Biochemist: Which surface does this 64-residue minibinder cover on its target, an N-acetyltransferase from Bradyrhizobium?

The target sequence is MTQRRIIYGESADMCRWAAATIGAGGGFSSDAHAIGMEVDGEIVAVTVWNCFETHNCLMSIASDGSKRWMTREFLFRSFAYPYIQLGLPRTTTKSDERNLPSIRLAHHLGYREEGRLRKAAPGGRGDIVFGMLKEECRWIDRRFAEIAAKAEREVQNG

The starting binder is MRFEKRREAVVEVIAEDKDGEVRQPFPGVLLSAKDALIREIEEEGFIATASEPVVAPVMVKVRR

Predicted structure:
């Protein structure tokens, strides 16, 4: 029987795995937070969020090249964190312009191209910048964003 | 308002309806905020369950 598990609480290890997998030699910024997808004891994907701002963060998904990670459960958790838990109105992801699988994945997930960063990738290539708004995300239920916001106000108000 | 990385006790909370047709995870919920979140989920008619807590680095909203 296949055992699948979402890994929480191991962000440093997950970020190292993700950086090695996607070739980000300098790693992720110190604010990075991550979850992983484990199948039969093997890490098959990691979602990393970093560069948090008031209204945005970067989101990166690194995978082992299989499709084993592409489950609704992993995607729901990957998008719930920025949009529901943190309440961000948008996220950003970037892809090397020659990384066609990554570009196709970004479009599949519902990201839209917003720009290009010339010479931001190895070999003088550019990066494509993608964005997704909270209201465009099909991986969350917006009713629960409202529930989370109400709960947060209750904690702050005491 | 900004985010700061802190090591905090956190849980995952999952909201579901009785039929399992609606399922929404809330990852990285501070243990101190868990009960309020569960209450609001249940007030809206959903079933809430929480994971075992872990201490993990998480992004926390702070005021300036």
């Amino acid at each position: 029987m296949t055992q699948r598990r979402i890994i929480y609480g191991e962000s440093a290890d997950m970020c190292r795995w993700a950086a090695a997998t996607i070739g980000a030699g300098g790693g992720f910024s110190s604010d990075a937070h991550a979850i992983g997808m484990e199948v039969d004891g093997e890490i098959v994907a990691v979602t990393v969020w970093n560069c948090f701002e008031t209204h945005n963060c970067l989101m990166s998904i690194a995978s082992d090249g299989s499709k084993r990670w592409m489950t609704r459960e992993f995607l729901f958790r990957s998008f719930a964190y920025p949009y529901i838990q943190l309440g961000l109105p948008r996220t950003t992801t970037k892809s090397d312009e020659r990384n066609l699988p990554s570009i196709r994945l970004a479009h599949h997930l519902g990201y839209r191209e917003e720009g290009r960063l010339r010479k931001a990738a190895p070999g003088g290539r550019g990066d494509i910048v993608f964005g997704m708004l909270k209201e465009e995300c099909r991986w969350i239920d917006r009713r629960f964003a409202e529930i989370a916001a109400k709960a947060e106000r209750e904690v702050q108000n005491g | 308002m900004r985010f700061e990385k802190r090591r905090e006790a956190v849980v995952e909370v999952i909201a579901e309806d009785k039929d399992g047709e609606v399922r929404q995870p809330f990852p990285g919920v501070l243990l101190s905020a868990k009960d309020a979140l569960i209450r609001e989920i249940e007030e809206e008619g959903f079933i809430a369950t929480a994971s075992e807590p872990v201490v993990a680095p998480v992004m926390v909203k702070v005021r300036r």

Structural biologist: It covers helices bearing the target's Arg77, Tyr81 and Phe144, plus strands and loops around Tyr8, His33 and Phe52. All structures and binding outcomes here are computed, with none measured experimentally.

Biochemist: Binder Lys5 hydrogen-bonds to the target backbone at Ser30 and Ala32 and lies against Asp31. Would you expect K5L to loosen the binder's hold?

Structural biologist: Yes, the predicted hold loosens greatly, leaving no reliable pose. Leucine's side chain cannot donate those hydrogen bonds, which probably explains the loss.

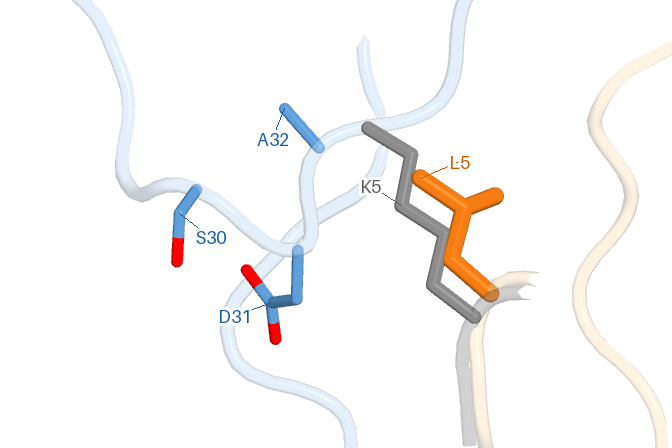
K5L beside target Ser30, Asp31 and Ala32, with the old side chain gray, the new one orange and target residues blue. In every panel, a dashed line is a polar contact in that particular model; a bond that most other predictions lack is treated as absent in the text.

Biochemist: Binder Pro27 rests on target Ala80 and Tyr81. Does P27N reduce binding?

Structural biologist: Yes, predicted binding falls sharply, and the placement becomes uncertain. A flexible, polar asparagine may neither shape this loop nor suit that nonpolar patch.

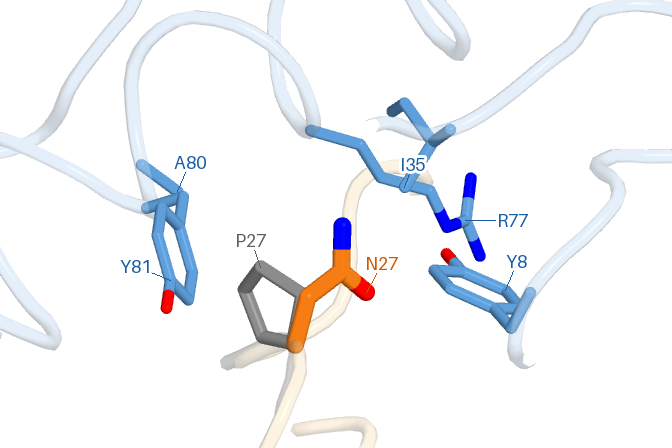
P27N overlaid on the earlier pose, near target Ala80 and Tyr81.

Biochemist: Binder Met59 touches target Phe52, and its backbone hydrogen-bonds to Tyr81. True or false: M59P binds less tightly than the running best.

Structural biologist: True, it is predicted to bind far less tightly, with no dependable pose. Proline lacks a backbone amide hydrogen and may disrupt this strand's bonding.

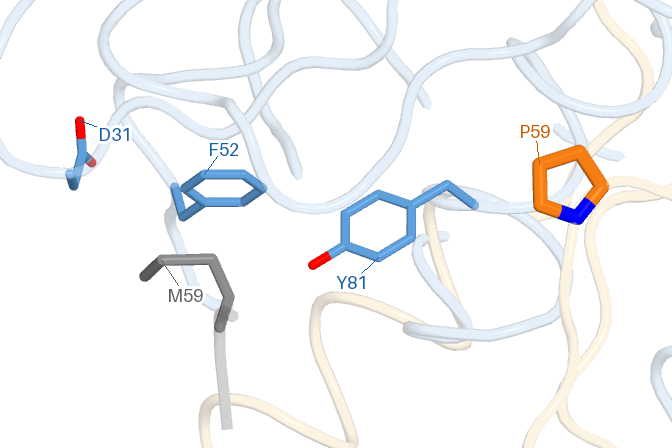
M59P overlaid on the earlier pose, near target Phe52 and Tyr81.

Biochemist: On the same strand, Ala56 grazes target Gly9. Would you expect A56R to loosen the hold?

Structural biologist: No, the modelled hold is about the same, although the pose changes. Arginine finds no lasting partner, and the edit is not kept.

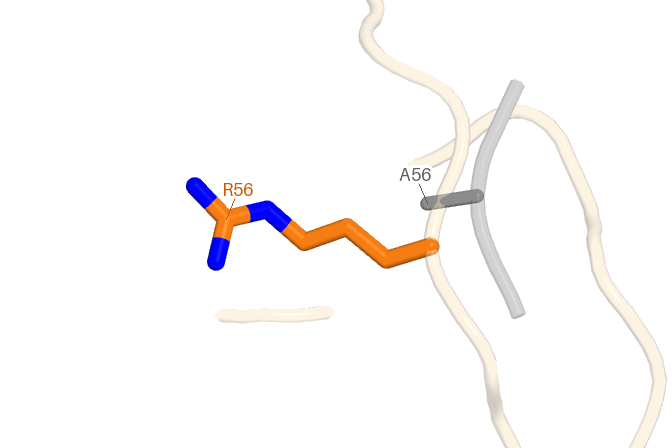
A56R, with the old binder overlaid on the new pose and no target residue close enough to draw.

Biochemist: Binder Glu12 hydrogen-bonds to target Tyr8 and forms a salt bridge with Arg77. Does E12Q reduce binding?

Structural biologist: Yes, predicted binding drops steeply, without a convincing pose. Glutamine is similar in size but neutral, suggesting that the negative charge matters.

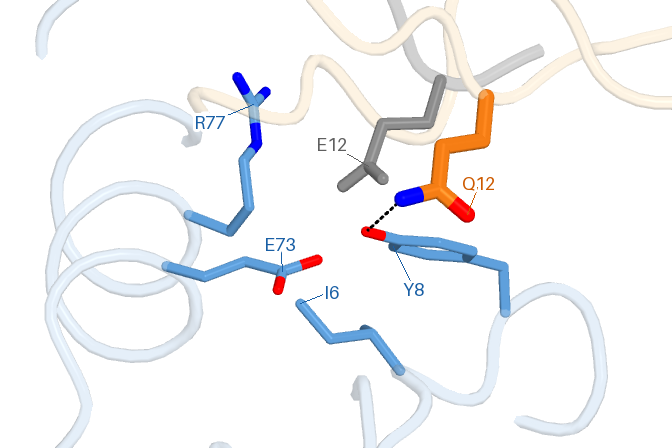
E12Q beside target Tyr8 and Arg77.

Biochemist: Binder Glu44 touches target Ile147, while binder Lys61 bonds to the target's Leu86 backbone and pairs with Glu152. True or false: E44K+K61I binds less tightly.

Structural biologist: True, far less tightly in the prediction, and no clear pose emerges. Losing lysine's polar contacts could hurt, as could reversing the charge at 44.

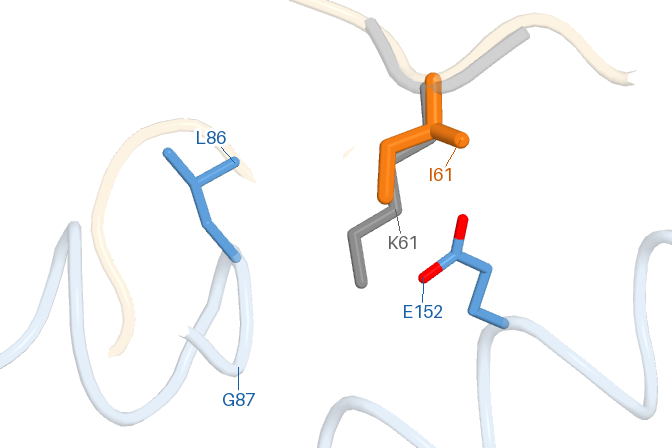
K61I beside target Leu86 and Glu152.

Biochemist: E12V+R63N replaces the glutamate facing target Arg77 and an arginine that brushes target Gln156. Would you expect a looser hold?

Structural biologist: Yes, the computed hold is much looser, with the placement unresolved. That fits a need for charge at 12, though R63N may contribute.

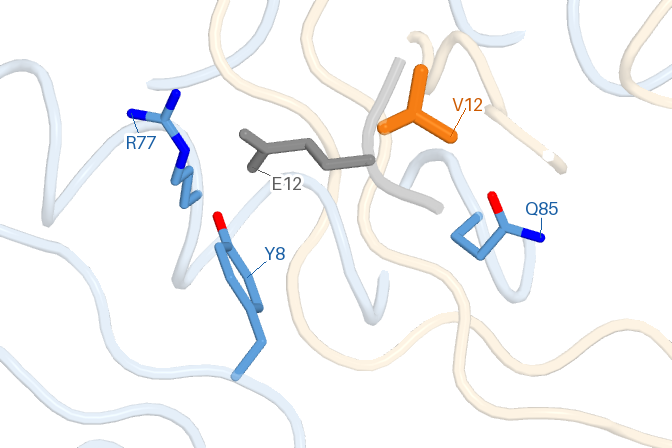
E12V overlaid on the earlier pose, near target Tyr8 and Arg77.

Biochemist: Ala36, on the binder's helix, skims target Ala151, Glu154 and Val155. Does A36R reduce binding?

Structural biologist: Yes, it reduces predicted binding and leaves the pose doubtful. Arginine may be too bulky here, despite the nearby glutamate. The starting design remains the running best.

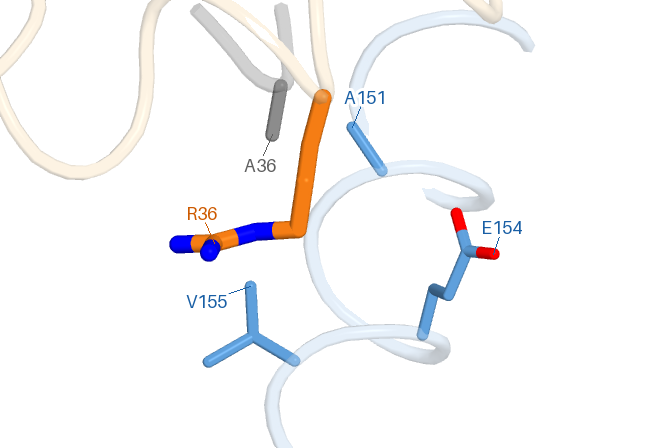
A36R beside target Ala151, Glu154 and Val155.

Biochemist: Pro25, on the binder's second strand, sits against target Phe76 and Arg77. True or false: P25Y binds less tightly.

Structural biologist: False; it is predicted to bind more tightly and becomes the running best. Tyrosine meets the same residues, perhaps offering them a broader face. Elsewhere, binder Arg23 loses its salt bridge to target Glu73 and now neighbors Arg72 instead of Arg77.

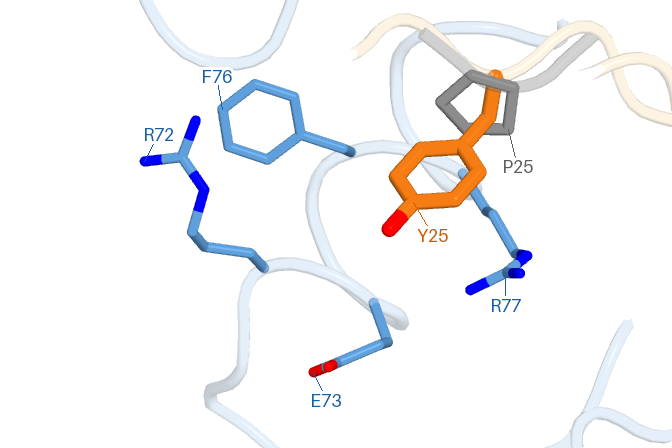
P25Y beside target Arg72, Glu73, Phe76 and Arg77.

Biochemist: Binder Phe3 nestles among target Phe52, Glu53, Leu86 and Leu88. Binder Glu40 pairs with target Lys150 and touches Ala151 and Glu154. Would you expect F3L+E40D to loosen the hold?

Structural biologist: Yes, the predicted hold loosens greatly, with no trustworthy pose. Both side chains shrink and may fall short of their partners, but this step cannot separate them.

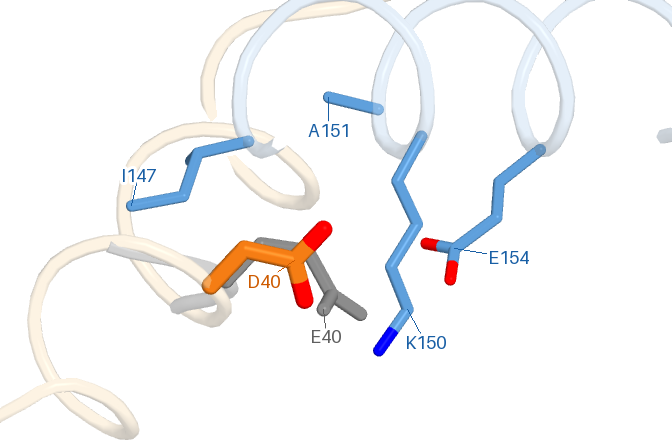
E40D beside target Lys150, Ala151 and Glu154.

Biochemist: Binder Arg7 has no stable contact, while Pro57 touches target Gly9 and Ser11 and makes a backbone hydrogen bond to His33. Does R7L+P57N reduce binding?

Structural biologist: Yes, modelled binding is much weaker and the pose uncertain. Proline may hold its strand in position for that bond, although neither edit is isolated.

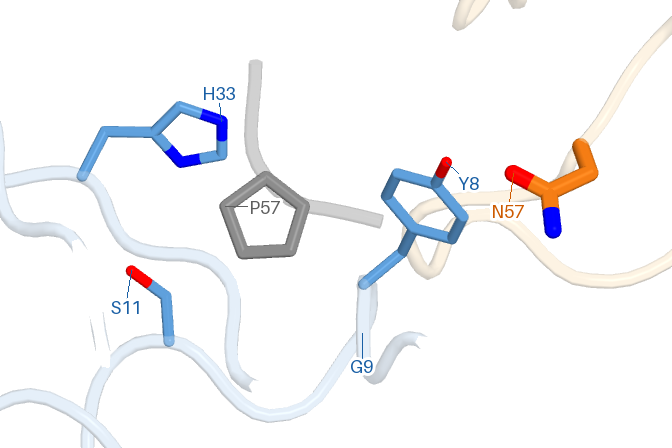
P57N overlaid on the earlier pose, near target Gly9, Ser11 and His33.

Biochemist: Gly28, in a binder loop, scarcely reaches target Gln85, and binder Glu40 lies against target Lys150 and Glu154. True or false: G28F+E40A binds less tightly.

Structural biologist: False; predicted binding is far tighter, and both edits join the running best. Phenylalanine settles among target Tyr8, His33, Ile35, Trp49 and Tyr81. Alanine keeps the contact with target Ala151, while binder Glu43 takes over the Lys150 salt bridge. Filling an aromatic pocket and easing repulsion from target Glu154 could both help, so the credit belongs to the pair.

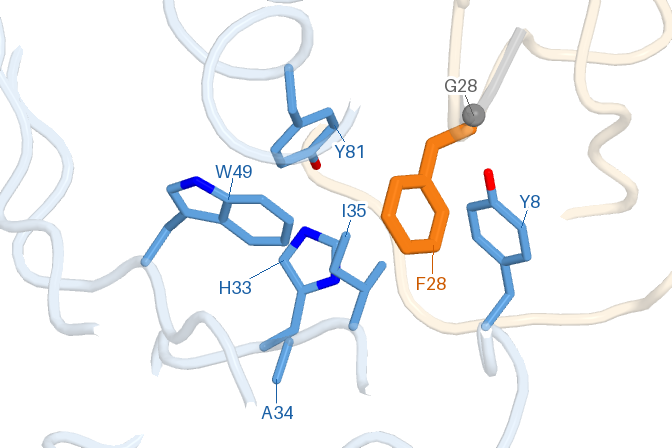
G28F among target Tyr8, His33, Ile35, Trp49 and Tyr81.

Biochemist: Binder Arg39 now only grazes target Glu154, while binder Phe46 leans on target Arg143 and Phe144. Would you expect R39I+F46V to loosen the hold?

Structural biologist: Yes, the modelled hold weakens sharply, and no credible pose remains. Lost aromatic packing is a plausible cause, though R39I may also matter.

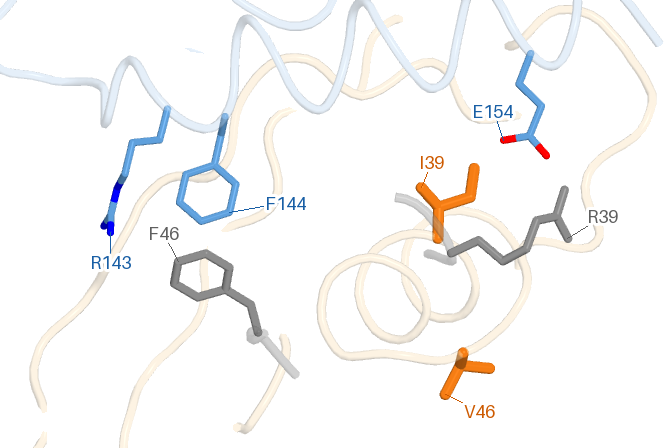
R39I+F46V overlaid on the earlier pose, near target Arg143, Phe144 and Glu154.

Biochemist: Binder Ala15 touches target Phe144, and binder Met59 now contacts target His33, Phe52 and Leu86. Does A15S+M59Q reduce binding?

Structural biologist: Yes, computed binding falls a long way, without a reliable placement. Both edits put polar groups against largely nonpolar surfaces, where shedding water is probably costly.

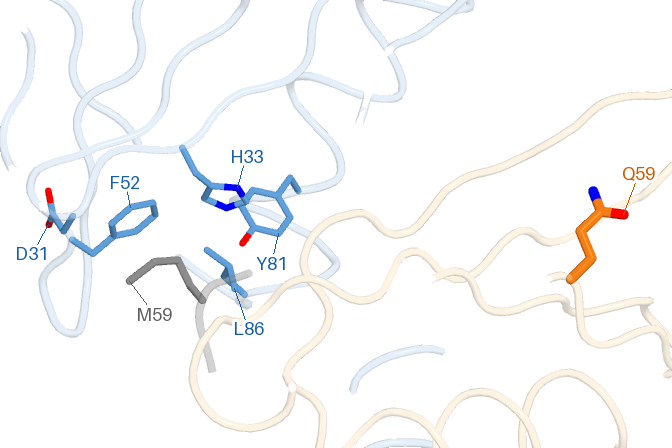
M59Q overlaid on the earlier pose, near target His33, Phe52 and Leu86.

Biochemist: Binder Met59 still bonds to target Tyr81, and binder Lys61 to target Leu86 and Glu152. True or false: M59P+K61D binds less tightly.

Structural biologist: True, predicted binding is weaker. Proline touches target His33, Phe52 and Tyr81 without the hydrogen bond. Aspartate finds no steady partner, perhaps repelled by Glu152, and binder Met1 and Phe3 also lose contacts.

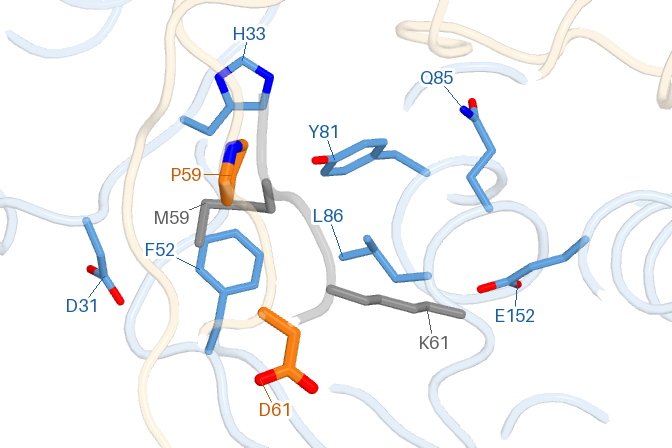
M59P+K61D beside target Phe52, Tyr81, Leu86 and Glu152.

Biochemist: Would you expect M59P alone, at that same contact with target Tyr81, to loosen the running best's hold?

Structural biologist: Yes, the predicted hold loosens, so proline does harm without K61D. It still touches target His33, Phe52 and Tyr81, but the backbone bond disappears, as does binder Lys61's salt bridge. Packing apparently cannot make up for them.

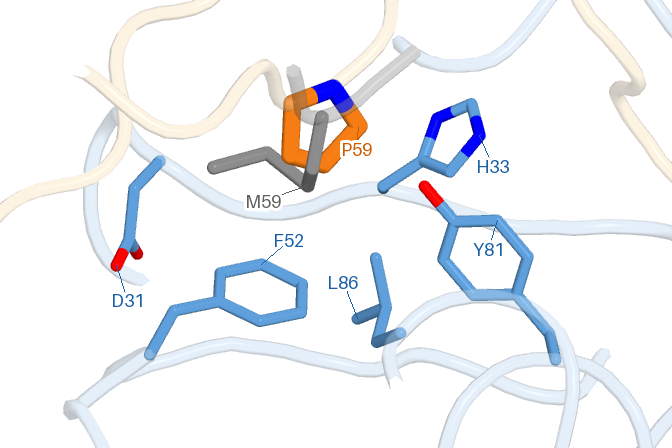
M59P beside target His33, Phe52 and Tyr81.

Biochemist: Ile14, on the binder's first strand, lightly brushes target Arg77. Does I14V reduce binding?

Structural biologist: No, predicted binding holds, but the edit is not kept. Valine makes no lasting contact, and binder Pro27 lets go of target Gln85, suggesting that these contacts contribute little.

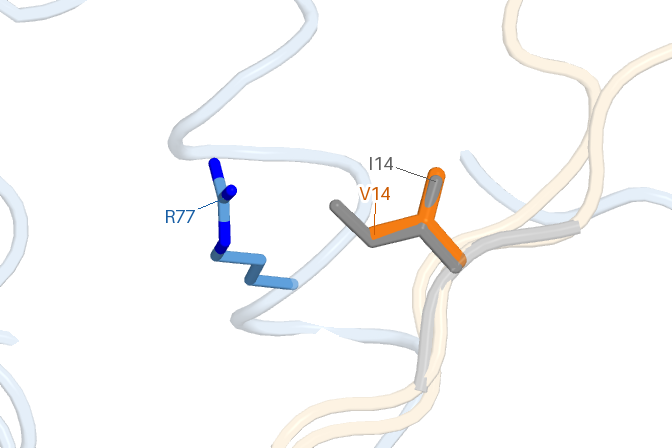
I14V beside target Arg77.

Biochemist: Binder Arg23 pairs with target Asp141 and touches Phe144, close to the positive Arg72 and Arg143. True or false: R23K binds less tightly.

Structural biologist: False; modelled binding is roughly equal, and arginine stays. Lysine remains by target Phe144 and Arg143. Losing the salt bridge may be offset by escaping Arg72.

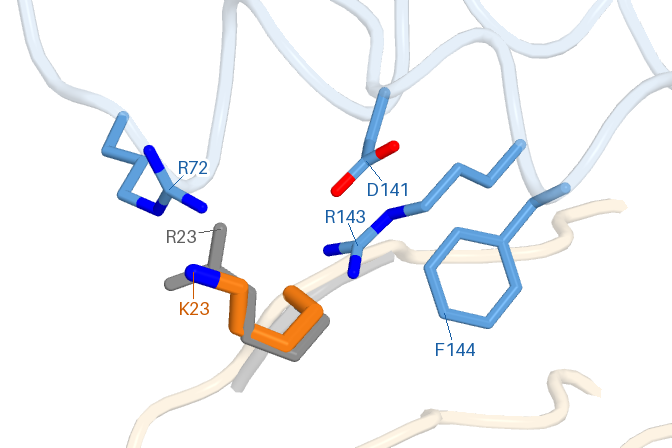
R23K beside target Arg72, Asp141, Arg143 and Phe144.

Biochemist: Binder Phe26 lies against target Ile84, Gln85 and Phe144. Would you expect F26I to loosen the hold?

Structural biologist: No, it tightens the predicted hold and is kept. Isoleucine retains Ile84 and Gln85, while binder Ile41 now reaches Phe144. The backbones of binder Arg23 and Phe28 gain hydrogen bonds to target Arg72 and Gln85 respectively, as binder Pro27 loses its Gln85 contacts. A smaller, strand-favoring side chain may let its neighbors settle closer.

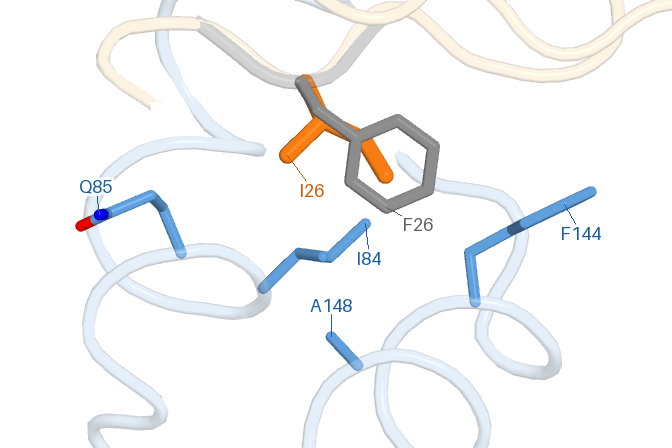
F26I beside target Ile84, Gln85 and Phe144.

Biochemist: Which design is best overall?

Structural biologist: The one carrying P25Y+F26I+G28F+E40A, which has a confidently modelled interface and is predicted to bind far better than the start.

Its sequence is MRFEKRREAVVEVIAEDKDGEVRQYIPFVLLSAKDALIRAIEEEGFIATASEPVVAPVMVKVRR

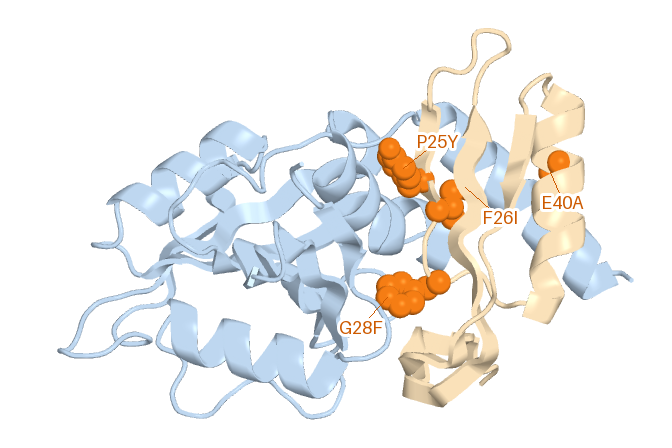
The final complex, with the target pale blue, the binder pale orange and the side chains changed from the start as orange spheres.

Biochemist: So what does this target want from a binder?

Structural biologist: The predictions favor a closely packed segment from binder positions 25 to 28. It has tyrosine against target Phe76 and Arg77, isoleucine against Ile84, proline against Tyr81, and phenylalanine in the pocket by Trp49, the last supported only together with alanine at binder position 40.

Around that segment, they favor binder Glu12 facing target Arg77, binder Lys5 bonding to the target backbone, and binder Met59 with its backbone bond intact. Keeping the binder's aromatic Phe3 and Phe46, small Ala15, rigid Pro57 and positive Lys61 also looks prudent, though that evidence comes from paired edits.

They disfavor neutralizing binder positions 5 or 12, asparagine at 27, arginine at 36 and proline at 59. Positions 14, 23 and 56 tolerate the edits tried, with no predicted gain.